Stepwise edits to a nanobody against ribonuclease P protein component 4

The target is ribonuclease P protein component 4 from Candidatus Methanomassiliicoccus intestinalis.

Target sequence: MTKKRISSKEIRHISIDRINTLMQMARNESRYGNYIRSKRYVELARKISNKTKTSIPKGDLYCKTCLSPLIPGMNCRVRLNSGHLCIHCLNCGKIIRTSYAYKKSD

Starting nanobody (VHH), numbered sequentially along the chain: QVQLQESGGGLVQAGGSLRLSCAASGTTGSILLMGWYRQAPGKEREFVATIDSSGYANYADSVKGRFTISRDNAKNTVYLQMNSLKPEDTAVYYCAVLLSGPPLELYWGQGTQVTVSS

Folding the sequences together gives this model.
Amino acid sequence: MTKKRISSKEIRHISIDRINTLMQMARNESRYGNYIRSKRYVELARKISNKTKTSIPKGDLYCKTCLSPLIPGMNCRVRLNSGHLCIHCLNCGKIIRTSYAYKKSD
Amino acid sequence: QVQLQESGGGLVQAGGSLRLSCAASGTTGSILLMGWYRQAPGKEREFVATIDSSGYANYADSVKGRFTISRDNAKNTVYLQMNSLKPEDTAVYYCAVLLSGPPLELYWGQGTQVTVSS
């Protein structure tokens, strides 16, 4: 039996796939009102992120305080403020500030 | 490729009205925010109004009560109804669209000229 060796790149790819799946499941559960299960999936995604040193993508928005996935139009409000994106979690009232990429029309 | 098509600009007397439209196409993700910025000659581009996917609107103080932003999510189109226009509203108005990611990306239109004569 030969030992399998997984590179840092392979671990990162596997972790990213797992995180993306969990975050999609969290959003689906939240849309159906299953808030406890939804938050559990976000918590699991965070645990994978911490263990493997793989960041949760910025497009997979969640509230770091209450662990709700953030779904614009449902449980959060979005605005731009002084060059950063402000997301107001309607569940717990916390404001999340994050960056975005600037694209010119030309 | 994301394209933003602005329309509705023009020349109008002070006190008049204009309605701007911006249709977004070629989007690969959800549109989180749509809005309008403006730039007068020799000035920095400034915030006018935004509306998120829930219809929550935010306005610059200088336009509150005069301008109304709305969006049609089915058409990926944002509108700006501009009433009680003043000469200081003269600027190029730019449509802005924030797309979900990764990465989160803010796109700008080409701009439409609004000129308010006194």

All structures and binding effects described here are model predictions, and experiments might show something different.

The first step is L106F, in CDR3. After this edit, the binder is predicted to bind more loosely than the starting design. Binder Leu106 lies against target Leu80 and Tyr100, and its backbone forms hydrogen bonds with that of target Ala101 and Lys103. The variant has no reliably modelled pose, so it is only an inference that the larger ring fits poorly in this version of the interface. The edit is dropped.

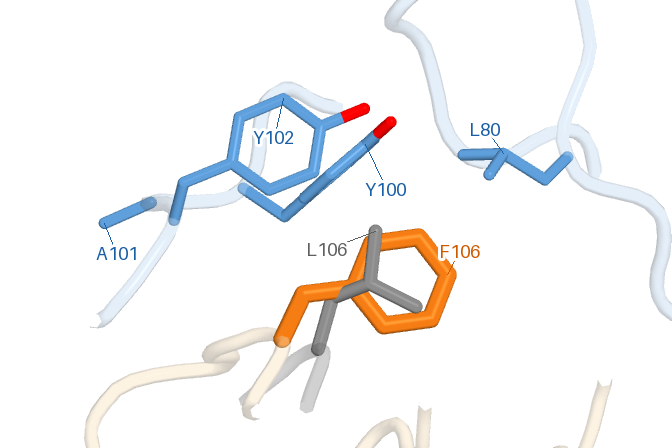
L106F beside target Leu80, Tyr100, Ala101 and Tyr102, with the old side chain in gray, the new one in orange and target residues in blue. These views use one predicted model apiece and draw its polar contacts as dashes; only those that persist from model to model count as bonds in the text.

Step 2 pairs CDR2 and CDR3 edits, Y56I/L98F. Computed binding to the target is weaker. Binder Tyr56 rests on target Arg77, and binder Leu98 meets target Leu85 and Tyr100. The variant cannot be placed with confidence. Losing an aromatic face beside the arginine or crowding the hydrophobic contact could each be responsible, and neither edit is kept.

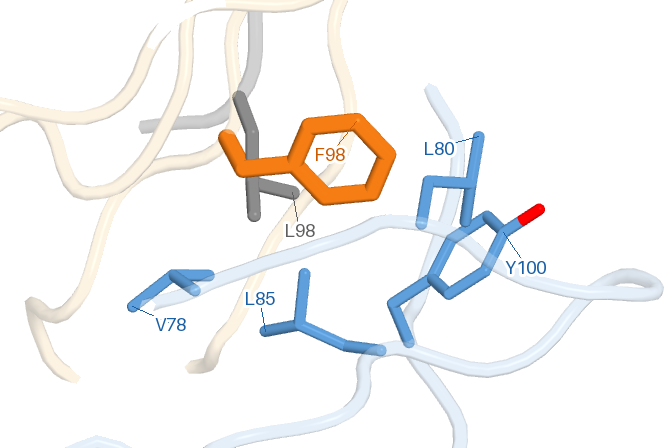
L98F with target Val78, Leu80, Leu85 and Tyr100.

Step 3 is L98V. In predicted binding, this variant is essentially unchanged. The shorter valine still reaches target Leu85 but no longer Tyr100, and binder Trp108 loses its hydrogen bond to target Tyr102. These contacts appear dispensable here, but the edit brings no gain and Leu98 stays.

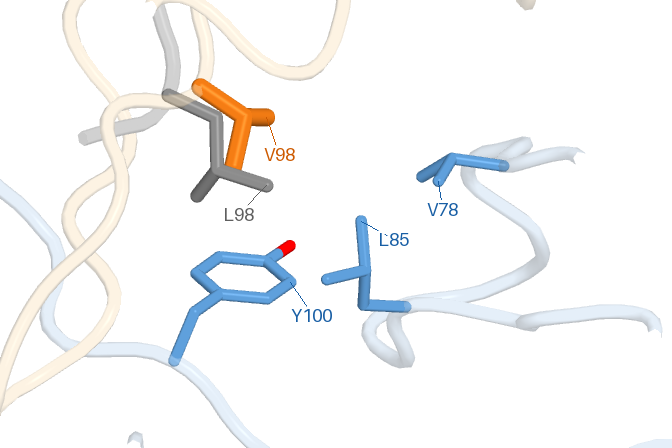
L98V with target Val78, Leu85 and Tyr100.

Step 4 changes the neighbouring CDR3 residue. After L99V, the binder is expected to hold the target less tightly. Binder Leu99 has no consistent contact with the target and the variant's pose is uncertain, so contacts do not explain the result. An effect on loop shape is possible. Leucine is retained.

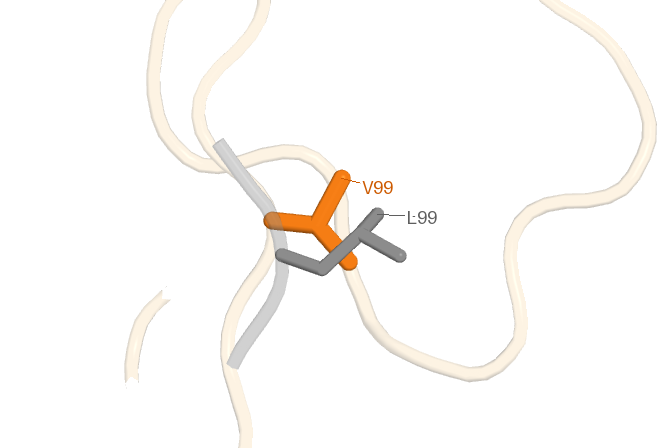
L99V, with no target residue near enough to be drawn.

Step 5 combines S53N/L106N. The computed result is far weaker binding. Binder Ser53, in CDR2, hydrogen-bonds to the backbone of target Gly73, while binder Leu106 covers target Leu80 and Tyr100. No dependable pose emerges for the variant. A polar amide on that hydrophobic surface is a plausible cost, although its effect cannot be separated from that of Asn53. Both edits are discarded.

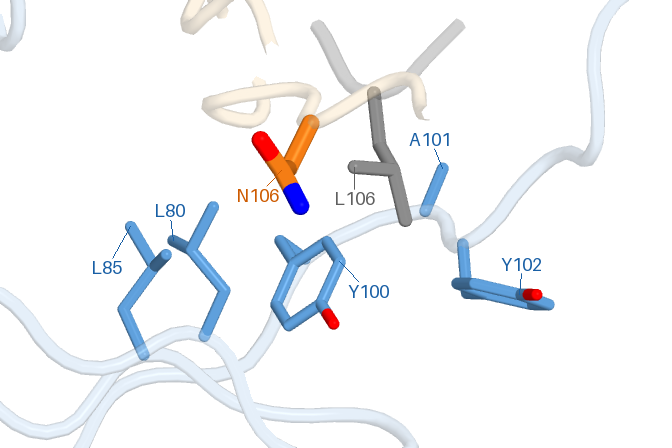
L106N with target Leu80, Leu85, Tyr100, Ala101 and Tyr102.

Step 6 is S53T/G101M. Binding-wise, the variant is predicted to be impaired. Threonine adds a methyl group where binder Ser53 bonds to target Gly73, and methionine replaces a CDR3 glycine that only grazes target Gly59. Either could restrict its loop, but the modelled complex is too uncertain to tell. The starting design remains the best design so far.

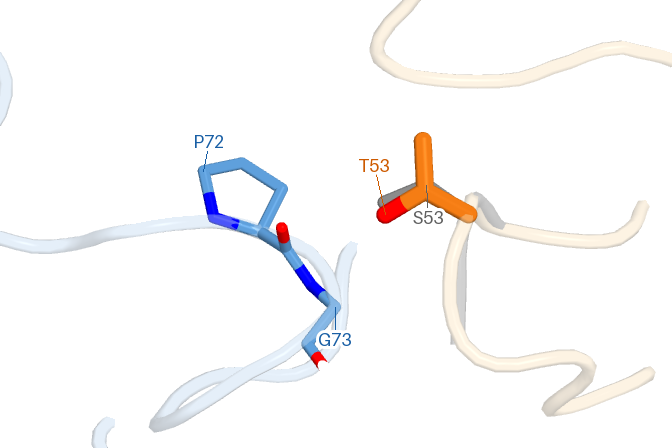
S53T with target Pro72 and Gly73, the variant superimposed on the earlier design's pose.

Step 7 moves to CDR1. After L33I, the binder is expected to bind more loosely. Binder Leu33 sits along a target strand, against Val78, Arg79 and Leu80. Isoleucine is similarly hydrophobic but branches closer to the backbone, which may suit these particular surroundings less well. There is no trustworthy pose to confirm this, and the edit is not adopted.

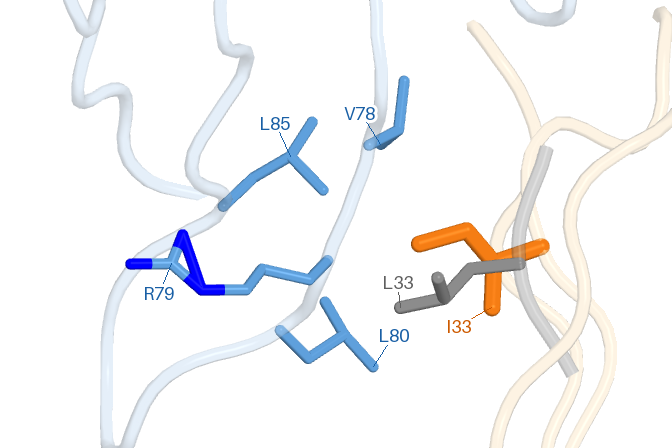
L33I with target Val78, Arg79, Leu80 and Leu85.

Step 8 is N58G, in CDR2. Binding is computed to weaken. Binder Asn58 makes only marginal contact with target Arg79, and the variant's placement is unresolved. With so little contact to lose, the added backbone flexibility of glycine is one possible cause. Asn58 stays.

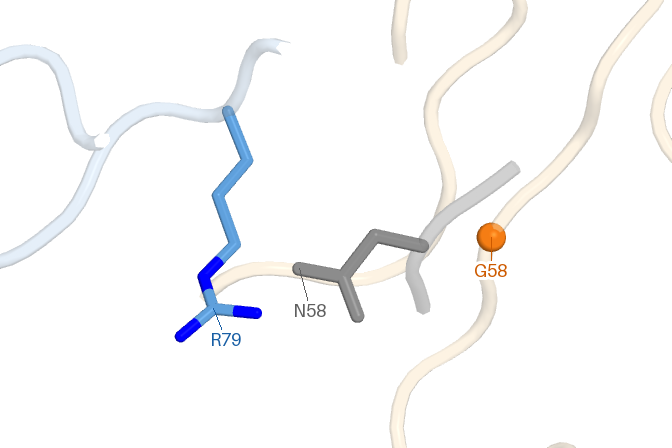
N58G with target Arg79.

Step 9 is S54G, also in CDR2. In modelled binding, this variant is improved. Binder Ser54 presses against target Gly73, whereas Gly54 only brushes Pro72 and Gly73. Elsewhere, binder Asn58 now rests on target Arg79, and binder Leu104 gains target Lys58 and Leu85. The hydrogen bond from binder Ser53 to target Gly73 disappears, as does the contact of binder Leu106 with target Leu80. Removing the side chain may let the nanobody settle differently across the site. This variant becomes the best design so far.

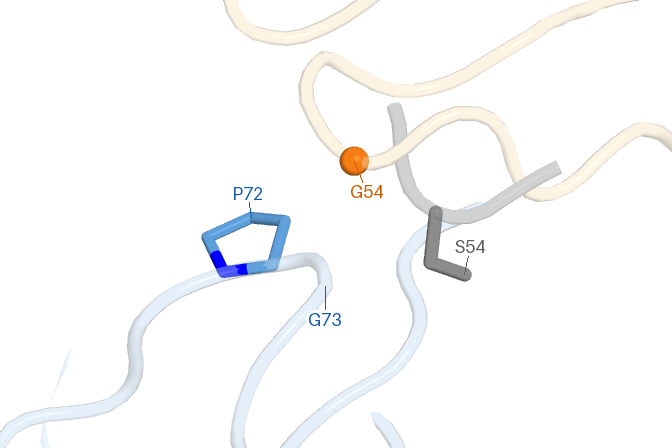
S54G with target Pro72 and Gly73.

Step 10 adds S53H to that design. After this edit, the binder is predicted to bind less tightly. Binder Ser53 now only skims target Pro72, while histidine lies against it. The closer contact does not explain the loss, though partial burial of the polar ring might carry a cost. Serine is kept.

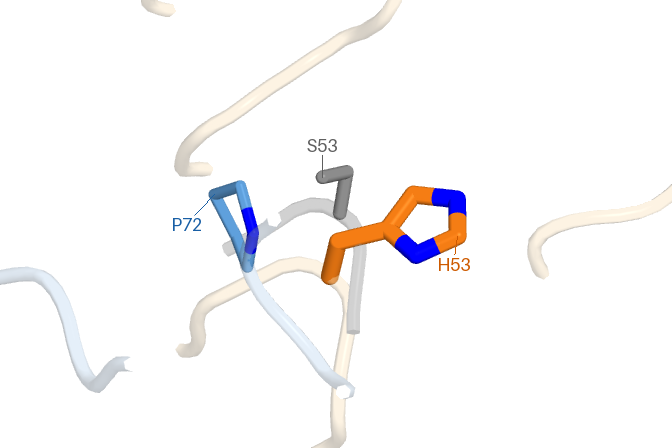
S53H with target Pro72.

Step 11 is S53I. Computed binding is about the same as for the best design so far. Isoleucine also makes fuller contact with target Pro72. In the binder framework, Tyr37 gains a hydrogen bond to the backbone of target Leu80, and Phe47 meets target Asn81. Binder Leu106 regains target Leu80, but binder Leu104 loses target Lys58 and Leu85. The gains and losses appear to cancel, and the edit is not carried forward.

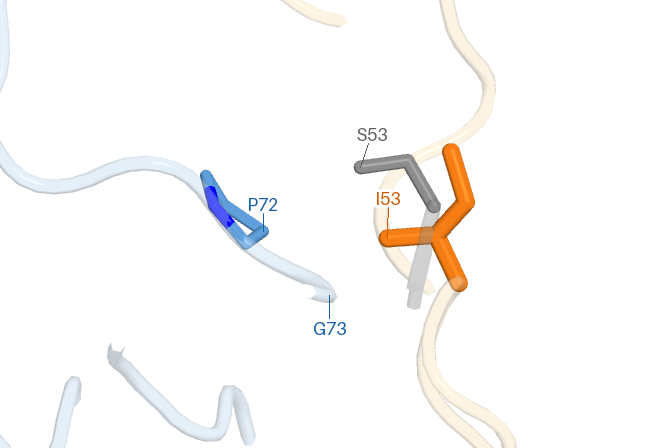
S53I with target Pro72 and Gly73.

Step 12 repeats L106F, now with Gly54 present. Binding-wise, the variant is predicted to be improved. Here the side chain of binder Leu106 rests only on target Tyr100, whereas phenylalanine spans Leu80, Tyr100 and Tyr102 and preserves the backbone hydrogen bonds to target Ala101 and Lys103. Binder Asn58 draws back from target Arg79. The ring plausibly fills hydrophobic space opened by S54G, the only sequence difference from the first step. The variant is the new best design so far.

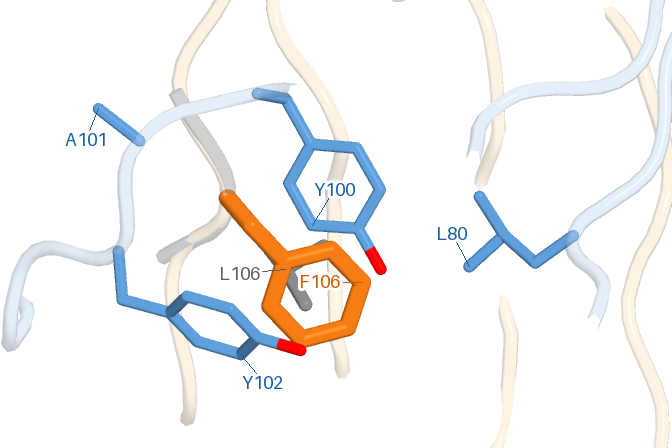
L106F with target Leu80, Tyr100, Ala101 and Tyr102.

Step 13 joins edits in CDR1 and CDR2. After L33I/N58T, the binder is expected to bind more tightly. Binder Ile33 keeps the contacts with target Val78, Arg79 and Leu80 and adds Leu85, while binder Thr58, like the asparagine before it, scarcely reaches target Arg79. Broader hydrophobic coverage may help, but L33I alone is unfavorable in the starting design. The gain could therefore come from Thr58, from isoleucine in its altered surroundings, or from both. The pair is carried forward.

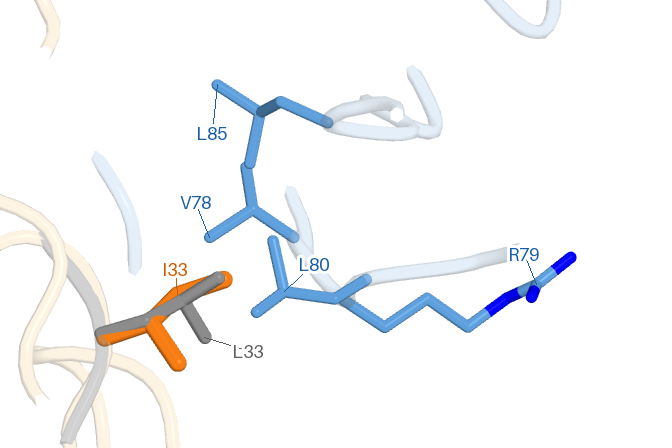
L33I with target Val78, Arg79, Leu80 and Leu85.

Step 14 is I33M/D52E. Computed binding is much weaker. Binder Asp52, in CDR2, contacts target Val78 and hydrogen-bonds to its backbone, on the same strand that binder Ile33 covers. Both replacements are longer and more flexible and may spoil this close fit. The variant lacks a reliable pose, and neither edit can be singled out. Both are dropped.

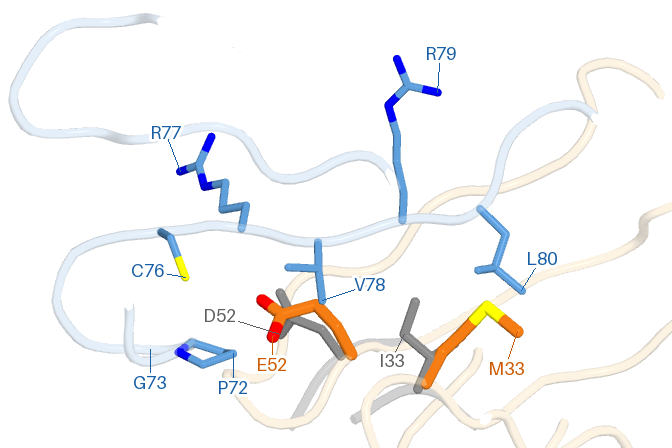
I33M/D52E superimposed on the earlier design's pose, with target Pro72, Gly73 and Cys76 through Leu80.

Step 15 is L98I. In predicted binding, this variant is severely impaired. Like leucine, binder Ile98 touches target Leu85 and Tyr100, and it also reaches Leu80. Binder Tyr37 gains target Leu80 too, while binder Ile33 loses target Leu85. These modest shifts do not account for so large a drop. Nor does branching near the backbone alone, since valine is tolerated in the starting design. Leu98 is retained.

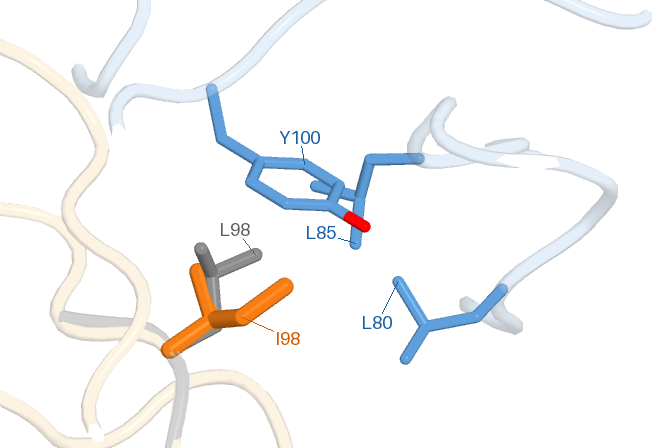
L98I with target Leu80, Leu85 and Tyr100.

Step 16 is L32E, in CDR1. After this edit, the binder is predicted to bind far more loosely. Binder Leu32 lightly touches target Leu61, Val78 and Leu85, all hydrophobic. The variant's pose is uncertain, but a carboxylate here would probably shed water without finding a polar partner. The edit is discarded.

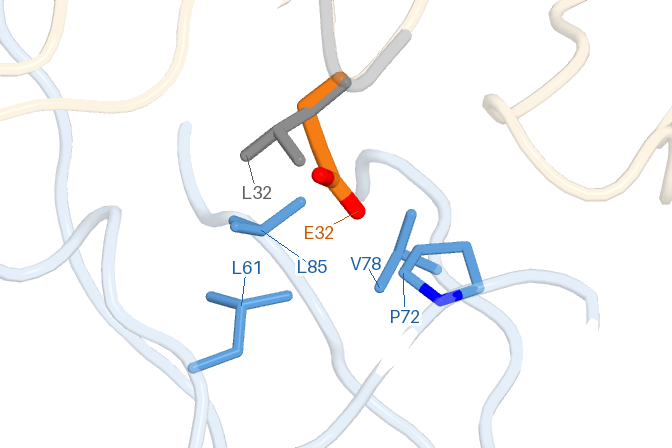
L32E superimposed on the earlier design's pose, with target Leu61, Pro72, Val78 and Leu85.

The best design overall carries L33I/S54G/N58T/L106F. It is predicted to bind far better than the starting design, and its interface is modelled with confidence.

Final sequence: QVQLQESGGGLVQAGGSLRLSCAASGTTGSILIMGWYRQAPGKEREFVATIDSGGYATYADSVKGRFTISRDNAKNTVYLQMNSLKPEDTAVYYCAVLLSGPPLEFYWGQGTQVTVSS

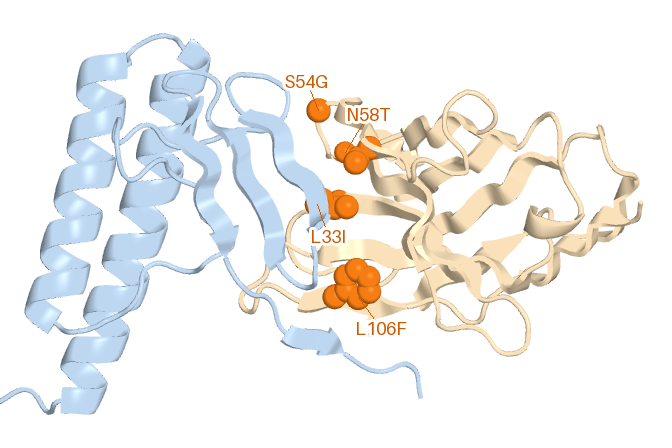
The final complex, with the target in pale blue, the binder in pale orange and side chains that differ from the start as orange spheres.

The predictions favor a binder that covers the hydrophobic surface formed by target Val78, Leu80, Leu85, Tyr100 and Tyr102. Binder Ile33, Leu98 and Leu104 supply aliphatic side chains, and Phe106 supplies an aromatic ring. Hydrogen bonds to the target backbone flank this surface, linking binder Asp52 to Val78 and the backbone of binder residues 104 and 106 to Ala101 and Lys103. At the edges, binder Tyr56 lies on target Arg77, and binder Glu105 and Tyr107 lie on target Lys103.

Within the binder, the predictions favor glycine at 54, and favor Phe106 only once that glycine is present. Ile33 is favored together with Thr58 in that same background. They argue against charge at 32, histidine at 53, glycine at 58, isoleucine at 98 and valine at 99. Less certainly, because the evidence comes from paired edits, they also disfavor a polar residue at 106, longer side chains at 33 and 52, added bulk at 98 or 101, and loss of the ring at 56.